The target is nucleoside 2-deoxyribosyltransferase from Bacillus, and the binder is a nanobody; each chain is numbered sequentially from its first residue.

Target sequence: MKFYIASSFQNRDLVRVATFLFSQNDFIQAYDWTMNEKAATFEELRYIGEEAKQGIMDADFVVMILPAGKGSHLELGMAMALNKRIYLYSPDEDIYHMDKTITYYFLPELRPFVGQLADFISFVIKCENNNVVLH
Starting binder sequence: QVQLQESGGGLVQAGGSLRLSCAASGSIANINLLDWDRQAPGKQRELVATISRKGNTLYADSVKGRFTISRDNAKNTVYLQMNSLKPEDTAVYYCNAFKLSPDEPVTEYWGQGTQVTVSS

Structure prediction before any mutation:
Amino acid sequence: MKFYIASSFQNRDLVRVATFLFSQNDFIQAYDWTMNEKAATFEELRYIGEEAKQGIMDADFVVMILPAGKGSHLELGMAMALNKRIYLYSPDEDIYHMDKTITYYFLPELRPFVGQLADFISFVIKCENNNVVLH
Amino acid sequence: QVQLQESGGGLVQAGGSLRLSCAASGSIANINLLDWDRQAPGKQRELVATISRKGNTLYADSVKGRFTISRDNAKNTVYLQMNSLKPEDTAVYYCNAFKLSPDEPVTEYWGQGTQVTVSS
Repeated sequence: MKFYIASSFQNRDLVRVATFLFSQNDFIQAYDWTMNEKAATFEELRYIGEEAKQGIMDADFVVMILPAGKGSHLELGMAMALNKRIYLYSPDEDIYHMDKTITYYFLPELRPFVGQLADFISFVIKCENNNVVLH
Repeated sequence: QVQLQESGGGLVQAGGSLRLSCAASGSIANINLLDWDRQAPGKQRELVATISRKGNTLYADSVKGRFTISRDNAKNTVYLQMNSLKPEDTAVYYCNAFKLSPDEPVTEYWGQGTQVTVSS
């Protein structure tokens, strides 16, 4: 099973923890954007965008770690349109405040898992190992 | 190590209710997920409900709105309240503890199961 993690660069360390735990459980990362250095040219930006798009297309499931930026929400949209299995994580309920929320968080299949990251990763591994999506 | 024992199964008429219990031999406070799975004759085991340490509950579509999972860390016990039972719910129900460790693959602990039979 291949996975893609969408998140902000501020969450790079959390993404690396999640990647490590998934990899220990026989999941393969489709694209590791946390290893990117600052792009210096438009050609480097295009290459990064192409790799991210291809990573989402190759992924069997997509994980989104909130809070996240506009780019990550674009990637959420691509994952939805491609009918990927999607797992949303938030450390708290602040994302449900009217100034922070979006309409998609209220869809049952996209409702964030709120809690501890390790419990969320356990949930994803359990679901993928059982080929089932719980809501 | 955690040992799990289910109870509360039995025969019930369609539309009825049962409450399953899962007693743990040790603390469940640090178990990442506590789950109920079921296996009908000739079918693969399927995950039906899970509860996280913070108490987030998630359900299979087939049971959502009818089943409620809960945990009582003080009693080291997990429950499954099953309402509006259907013949299709007939299965052996298993309790499962799902533990994620930093440097090892996930560890699962399984109970022996309890039979639930729903007659029409």

The structures described here, and every change in binding, are what a computational model predicts, not what anyone has observed.

Does R53S/F98I/P102I improve binding to the target? In the starting design, the current lead, R53 (CDR2) forms a salt bridge with target D119 and H-bonds to Q116, and its backbone H-bonds to D119. In CDR3, F98 lies against S122, I125 and K126, while P102 makes only marginal contact with F20, L21 and Q24. Yes, the prediction is better binding, and all three substitutions enter the lead. S53 keeps H-bonds to D119 through both side chain and backbone, I98 still covers S122 and K126, and the backbone of I102 now H-bonds to Q24. The contacts don't show which substitution helps, especially as a salt bridge is given up.

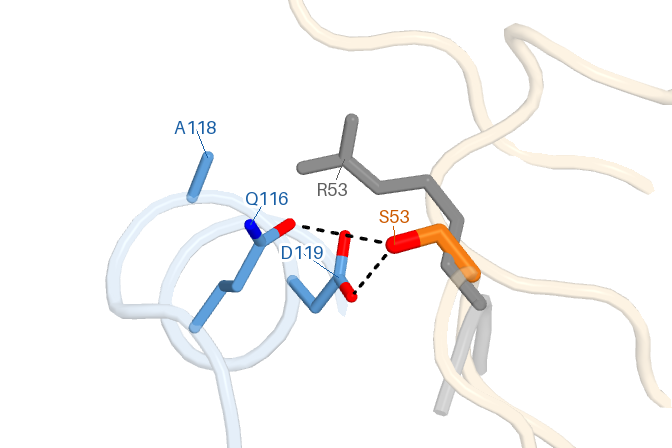
Close-up of R53S, with the old side chain in gray, the new one in orange and target residues Q116, A118 and D119 in blue. These views use one predicted model apiece and draw its polar contacts as dashes; a bond that most other predictions lack is treated as absent in the text.

How would K54R/L100Y/V106E change the binder's engagement with the target? K54 (CDR2) sits against Q116. In CDR3, L100 touches A118 and V106 touches I125, with the backbone of V106 H-bonded to N25. The mutant is predicted to weaken engagement severely: the model finds no reliable pose, so there are no new contacts to read. One plausible contributor is E106, which would put a negative charge beside greasy I125, but the three substitutions can't be separated. The lead is unchanged.

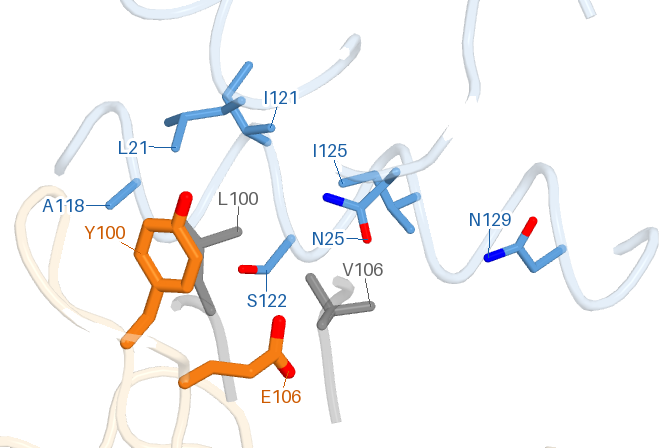
Close-up of L100Y and V106E near target residues L21, N25, A118, I121, S122, I125 and N129.

Can V106L be regarded as beneficial for engagement of the target? V106 rests on I125 and its backbone H-bonds to N25. Yes, it is predicted to be beneficial, and L106 joins the lead. The backbone H-bond stays, and the side chain now reaches S122 as well as I125. As this is a single substitution, the gain belongs to it; the likely reason is that leucine is larger than valine and buries more greasy surface.

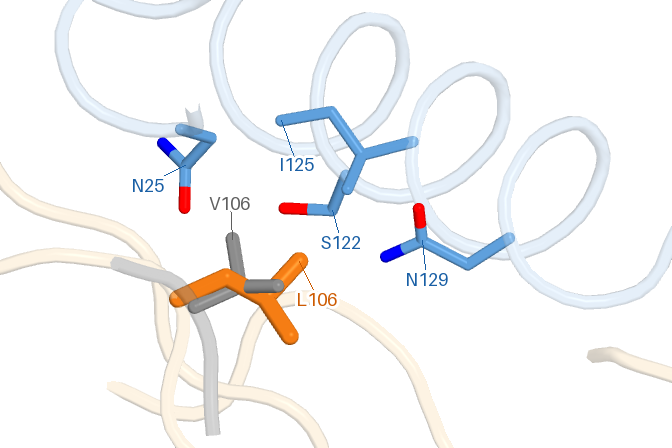
Close-up of V106L near target residues N25, S122, I125 and N129.

Is binding impaired by S53N? The S53 of the current lead H-bonds to D119 through both its side chain and its backbone. Yes, binding is predicted to be impaired, so S53 stays. N53 loses both H-bonds and has only slight contact with D119. Asparagine is also polar, so the probable problem is its size: the smaller serine seems to suit this spot better.

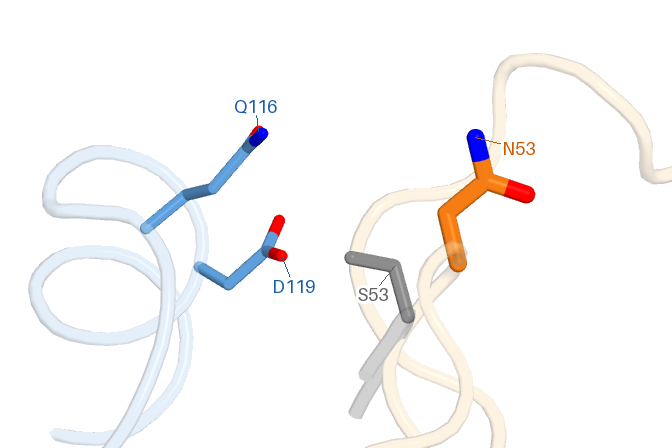
Close-up of S53N near target residues Q116 and D119.

Is the E108Y mutant a stronger binder? E108, late in CDR3, forms a salt bridge with K126. No, it is predicted to be a much weaker binder, and the lead keeps E108. Y108 does lie against K126 and N130, so contact isn't lacking. What is missing is the negative charge opposite the lysine, and the aromatic ring apparently doesn't make up for it.

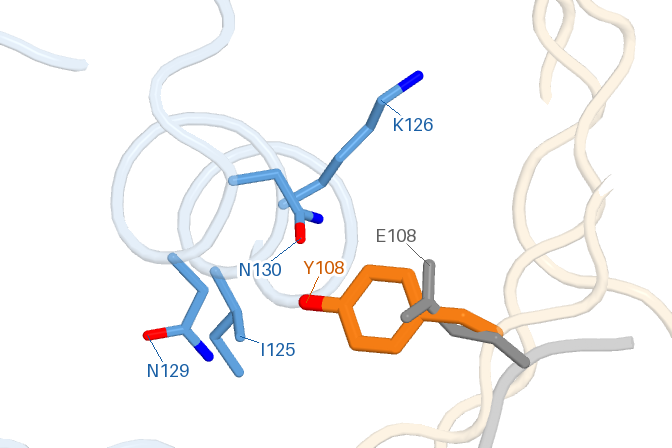
Close-up of E108Y near target residues I125, K126, N129 and N130.

Does N32K/S52R/I98E render the binder less effective at binding the target? N32 (CDR1) touches A118 and D119 and H-bonds to D119; S52 (CDR2) touches F113 and D119; I98 covers K126. Yes, it is predicted to be far less effective, with no dependable pose, and the lead stands. Simple charge pairing doesn't explain this, since the new positive charges would be near D119 and the new negative one near K126. The cause stays open.

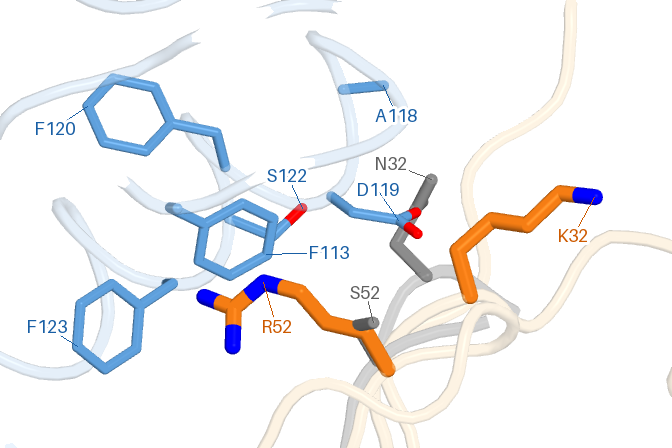
Close-up of N32K and S52R, laid onto the earlier design's pose, near target residues F113, A118, D119, F120, S122 and F123.

Does N32F/S101I/E104R improve binding to the target? N32 has the contacts with A118 and D119 just described, including its H-bond. S101 only grazes L21 and Q24, and E104 only grazes Q24. No, the prediction is much worse binding, without a trustworthy pose, and nothing is carried forward. Phenylalanine can't replace the side-chain H-bond to D119, which may matter here, though the other two substitutions could share the blame.

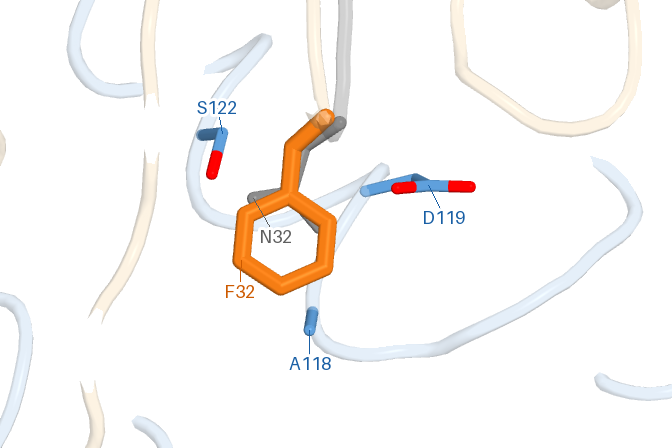
Close-up of N32F near target residues A118, D119 and S122.

How would T57G/L100R/S101N change the binder's engagement with the target? T57 (CDR2) has no steady contact with the target, L100 nestles against L21, I121 and S122, and S101 has only a light touch on L21 and Q24. The mutant is predicted to weaken engagement drastically, again with no pose to rely on; the lead remains. L100R is the likeliest culprit, since it would put a charge where a greasy side chain meets L21 and I121, but no single substitution is tested here.

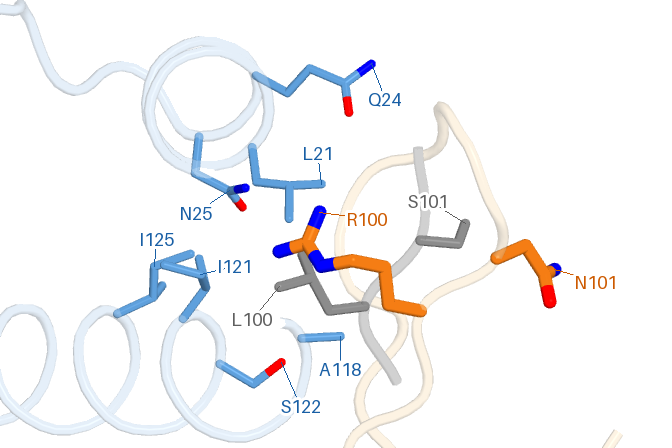
Close-up of L100R and S101N near target residues L21, Q24, N25, A118, I121, S122 and I125.

Can P105K be regarded as beneficial for engagement of the target? P105 (CDR3) makes faint contact with Q24 and N25. No, it is predicted to be inconsequential, and the lead keeps P105. K105 does gain a salt bridge with D26, a sensible pairing of opposite charges. Its benefit is perhaps offset by the cost of stripping water from both charged groups.

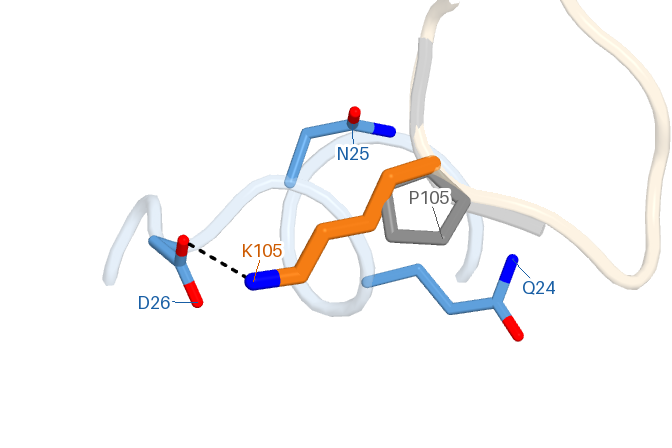
Close-up of P105K near target residues Q24, N25 and D26.

Is binding impaired by L33R/T50F/L106Y? L33 (CDR1) sits against S122 and F123, T50 (CDR2) against F123 and L134, and L106 against S122 and I125, with its backbone H-bonded to N25. Yes, severe impairment is predicted; no pose holds up, and the lead is kept. L33R would bring a charge to the greasy face of F123, which may be part of the reason, but the three effects are entangled.

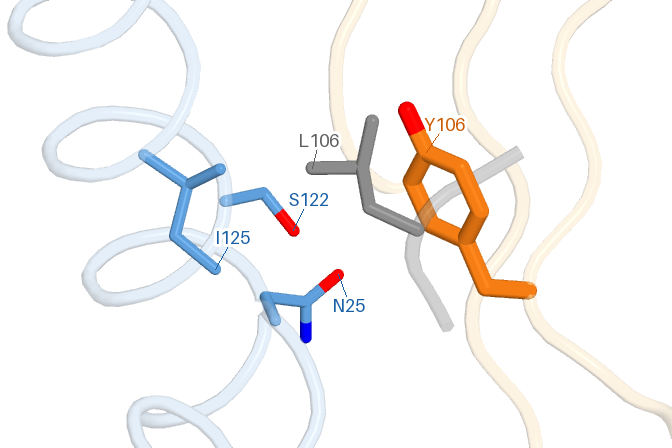
Close-up of L106Y, laid onto the earlier design's pose, near target residues N25, S122 and I125.

Is the D35N/S52E/Y59H mutant a stronger binder? D35 (CDR1) forms a salt bridge with K126, S52 touches F113 and D119, and Y59 (CDR2) shares a backbone-to-backbone H-bond with H135. No, it is predicted to be a weaker binder, and the lead is untouched. N35 still touches K126 but without the salt bridge, E52 brings a negative charge close to D119, and H59 loses the H-bond and only brushes L134. Lost attraction and added repulsion both fit the result, in unknown proportions.

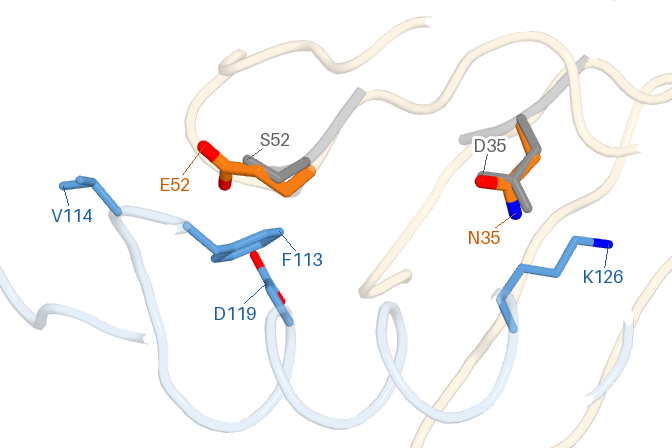
Close-up of D35N and S52E near target residues F113, V114, D119 and K126.

Does S53D/E104L/L106Y render the binder less effective at binding the target? S53 H-bonds to D119 through side chain and backbone, E104 has slight contact with Q24, and L106 holds S122 and I125, its backbone H-bonded to N25. Yes, it is predicted to be far less effective, with no credible pose, and the lead persists. D53 would face D119, negative against negative, a reasonable suspect that this combination can't confirm.

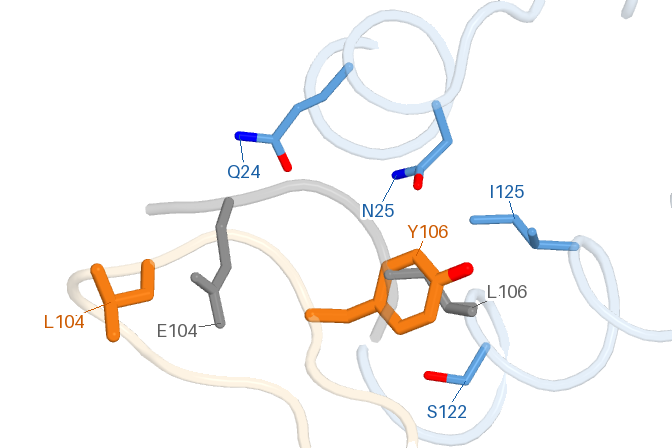
Close-up of E104L and L106Y, laid onto the earlier design's pose, near target residues Q24, N25, S122 and I125.

Does I31F/N56L/S101T improve binding to the target? I31 (CDR1) has no steady contact with the target, the side chain of N56 (CDR2) H-bonds to the backbone of V114, and S101 grazes L21 and Q24. Yes, better binding is predicted, and all three substitutions enter the lead. L56 gives up the H-bond and lies against F113 instead, while F31 and T101 touch no more than their predecessors did. Greasy contact with F113 is a plausible source of the gain, but F31 and T101 can't be ruled out.

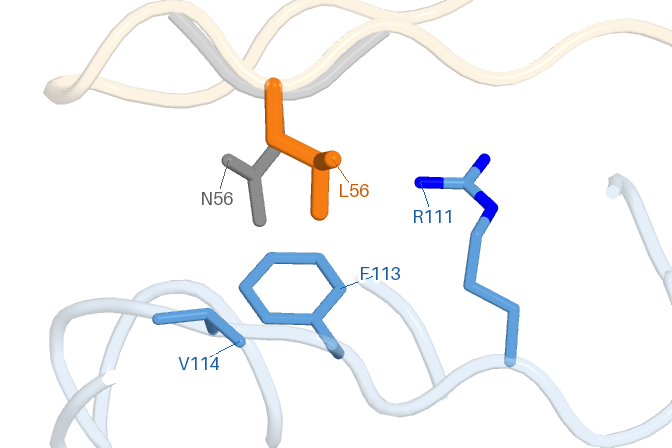
Close-up of N56L near target residues R111, F113 and V114.

How would S52K/I102S/L106Y change the binder's engagement with the target? S52 touches F113 and D119, the backbone of I102 H-bonds to Q24, and L106 has its usual contacts with N25, S122 and I125. Engagement is predicted to stay about the same, so the lead does too. K52 leaves D119 but H-bonds to the backbone of V114. S102 keeps its backbone H-bond. Y106 keeps the leucine's contacts, adds N25 and K126, and H-bonds to the backbone of K126. Tyrosine at 106 is therefore not fatal in itself, and the gains are probably balanced by contacts lost elsewhere, such as L47 with K126 and N130.

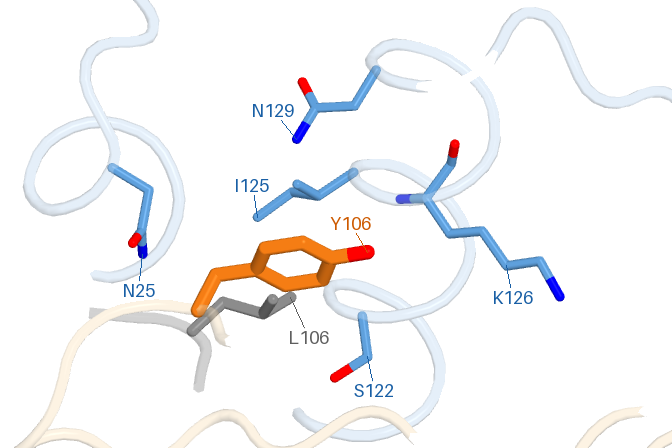
Close-up of L106Y near target residues N25, S122, I125, K126 and N129.

Can D35W/S53R/N96D be regarded as beneficial for engagement of the target? D35 forms its salt bridge with K126, S53 H-bonds to D119, and N96 (CDR3) H-bonds to K126. No, it is predicted to be strongly detrimental, with no firm pose, and the lead is retained. D35W swaps the acid facing K126 for a bulky, uncharged ring, a likely contributor. S53R merely restores the starting residue, and N96D would put an acid near a lysine, so neither is an obvious offender.

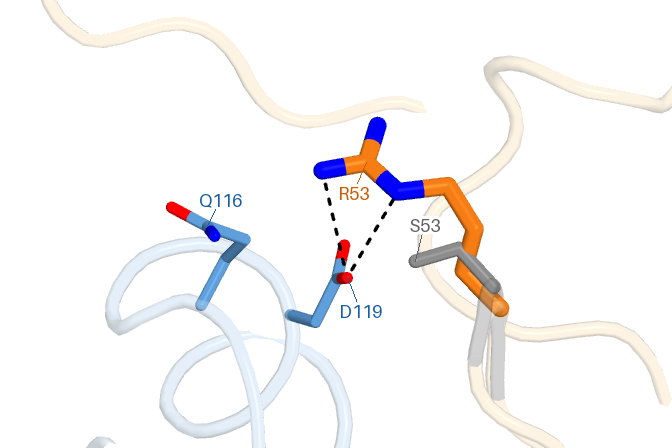
Close-up of S53R near target residues Q116 and D119.

Is binding impaired by L58F? L58 (CDR2) lies among F113, F123, L134 and H135. No, binding is predicted to be preserved, with no gain to carry forward. F58 keeps all four contacts and adds R111. Both side chains are greasy and fill the same site, which probably explains the similar result.

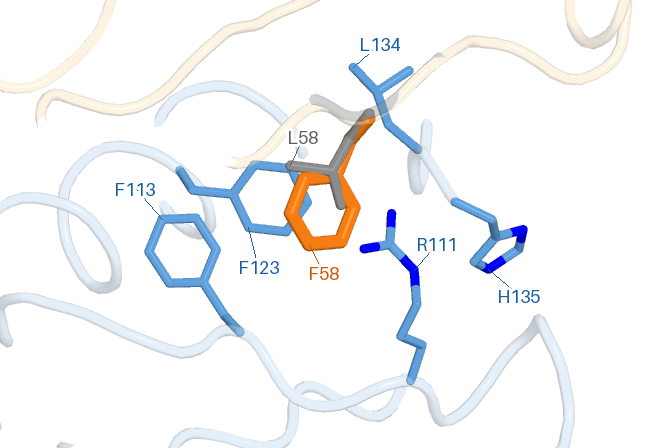
Close-up of L58F near target residues R111, F113, F123, L134 and H135.

Is the L56W/E104S/L106Q mutant a stronger binder? L56 sits on F113, E104 grazes Q24, and L106 covers S122 and I125, its backbone H-bonded to N25. No, it is predicted to be a weaker binder, and the lead stays as it is. W56 shifts from F113 to V114 and G115. Q106 keeps the leucine's contacts and even adds H-bonds to S122. The loss of greasy contact with F113 may matter, but the substitutions are not tested apart.

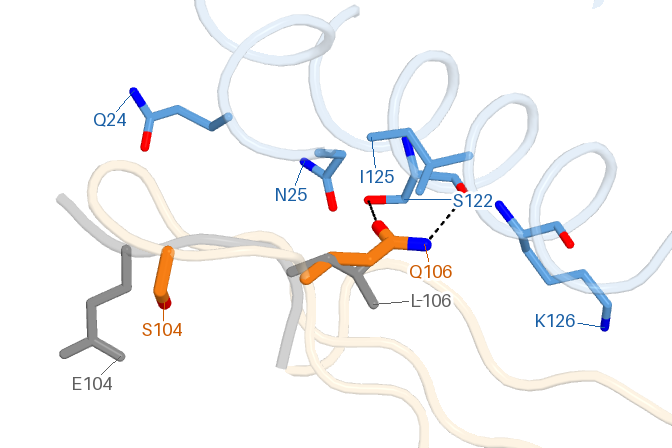
Close-up of E104S and L106Q near target residues Q24, N25, S122, I125 and K126.

The best design overall is thus the lead carrying I31F/R53S/N56L/F98I/S101T/P102I/V106L, predicted to bind far better than the starting design.

Final binder sequence: QVQLQESGGGLVQAGGSLRLSCAASGSIANFNLLDWDRQAPGKQRELVATISSKGLTLYADSVKGRFTISRDNAKNTVYLQMNSLKPEDTAVYYCNAIKLTIDEPLTEYWGQGTQVTVSS

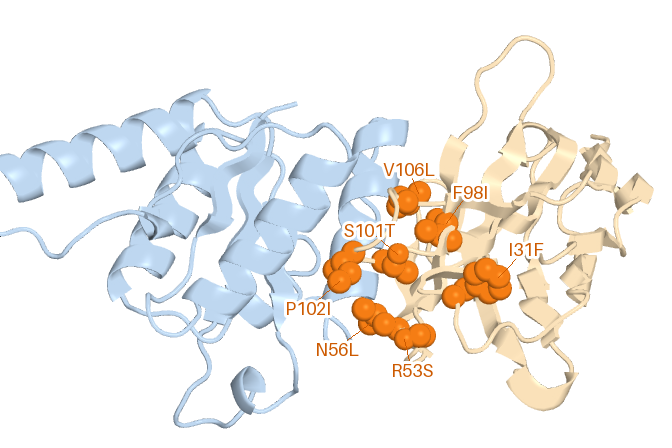
The whole final complex, with the target in pale blue, the binder in pale orange and the side chains that differ from the start as orange spheres.

What does this target want from a binder? The predictions favor acids around K126: D35, D37 and E108 all form salt bridges with it, and N96 adds an H-bond. Replacing E108 alone is predicted to be very costly; the evidence at D35 points the same way but comes only from combinations. Near D119, they favor a small H-bonding residue at 53, where serine outranks asparagine, and N32 alongside it.

Greasy side chains suit the rest. L33, L47, T50, L56 and L58 cover the surface around F113, F123 and L134, and phenylalanine serves as well as leucine at 58. L100 meets L21 and I121, and L106 meets I125, where leucine beats valine and tyrosine is tolerated in one combination. Backbone H-bonds from 59, 102 and 106 to H135, Q24 and N25 complete the interface.

Best avoided are the loss of negative charge opposite K126, added negative charge near D119, and charged residues at 33, 100 or 106, though apart from E108Y these warnings rest on combined substitutions.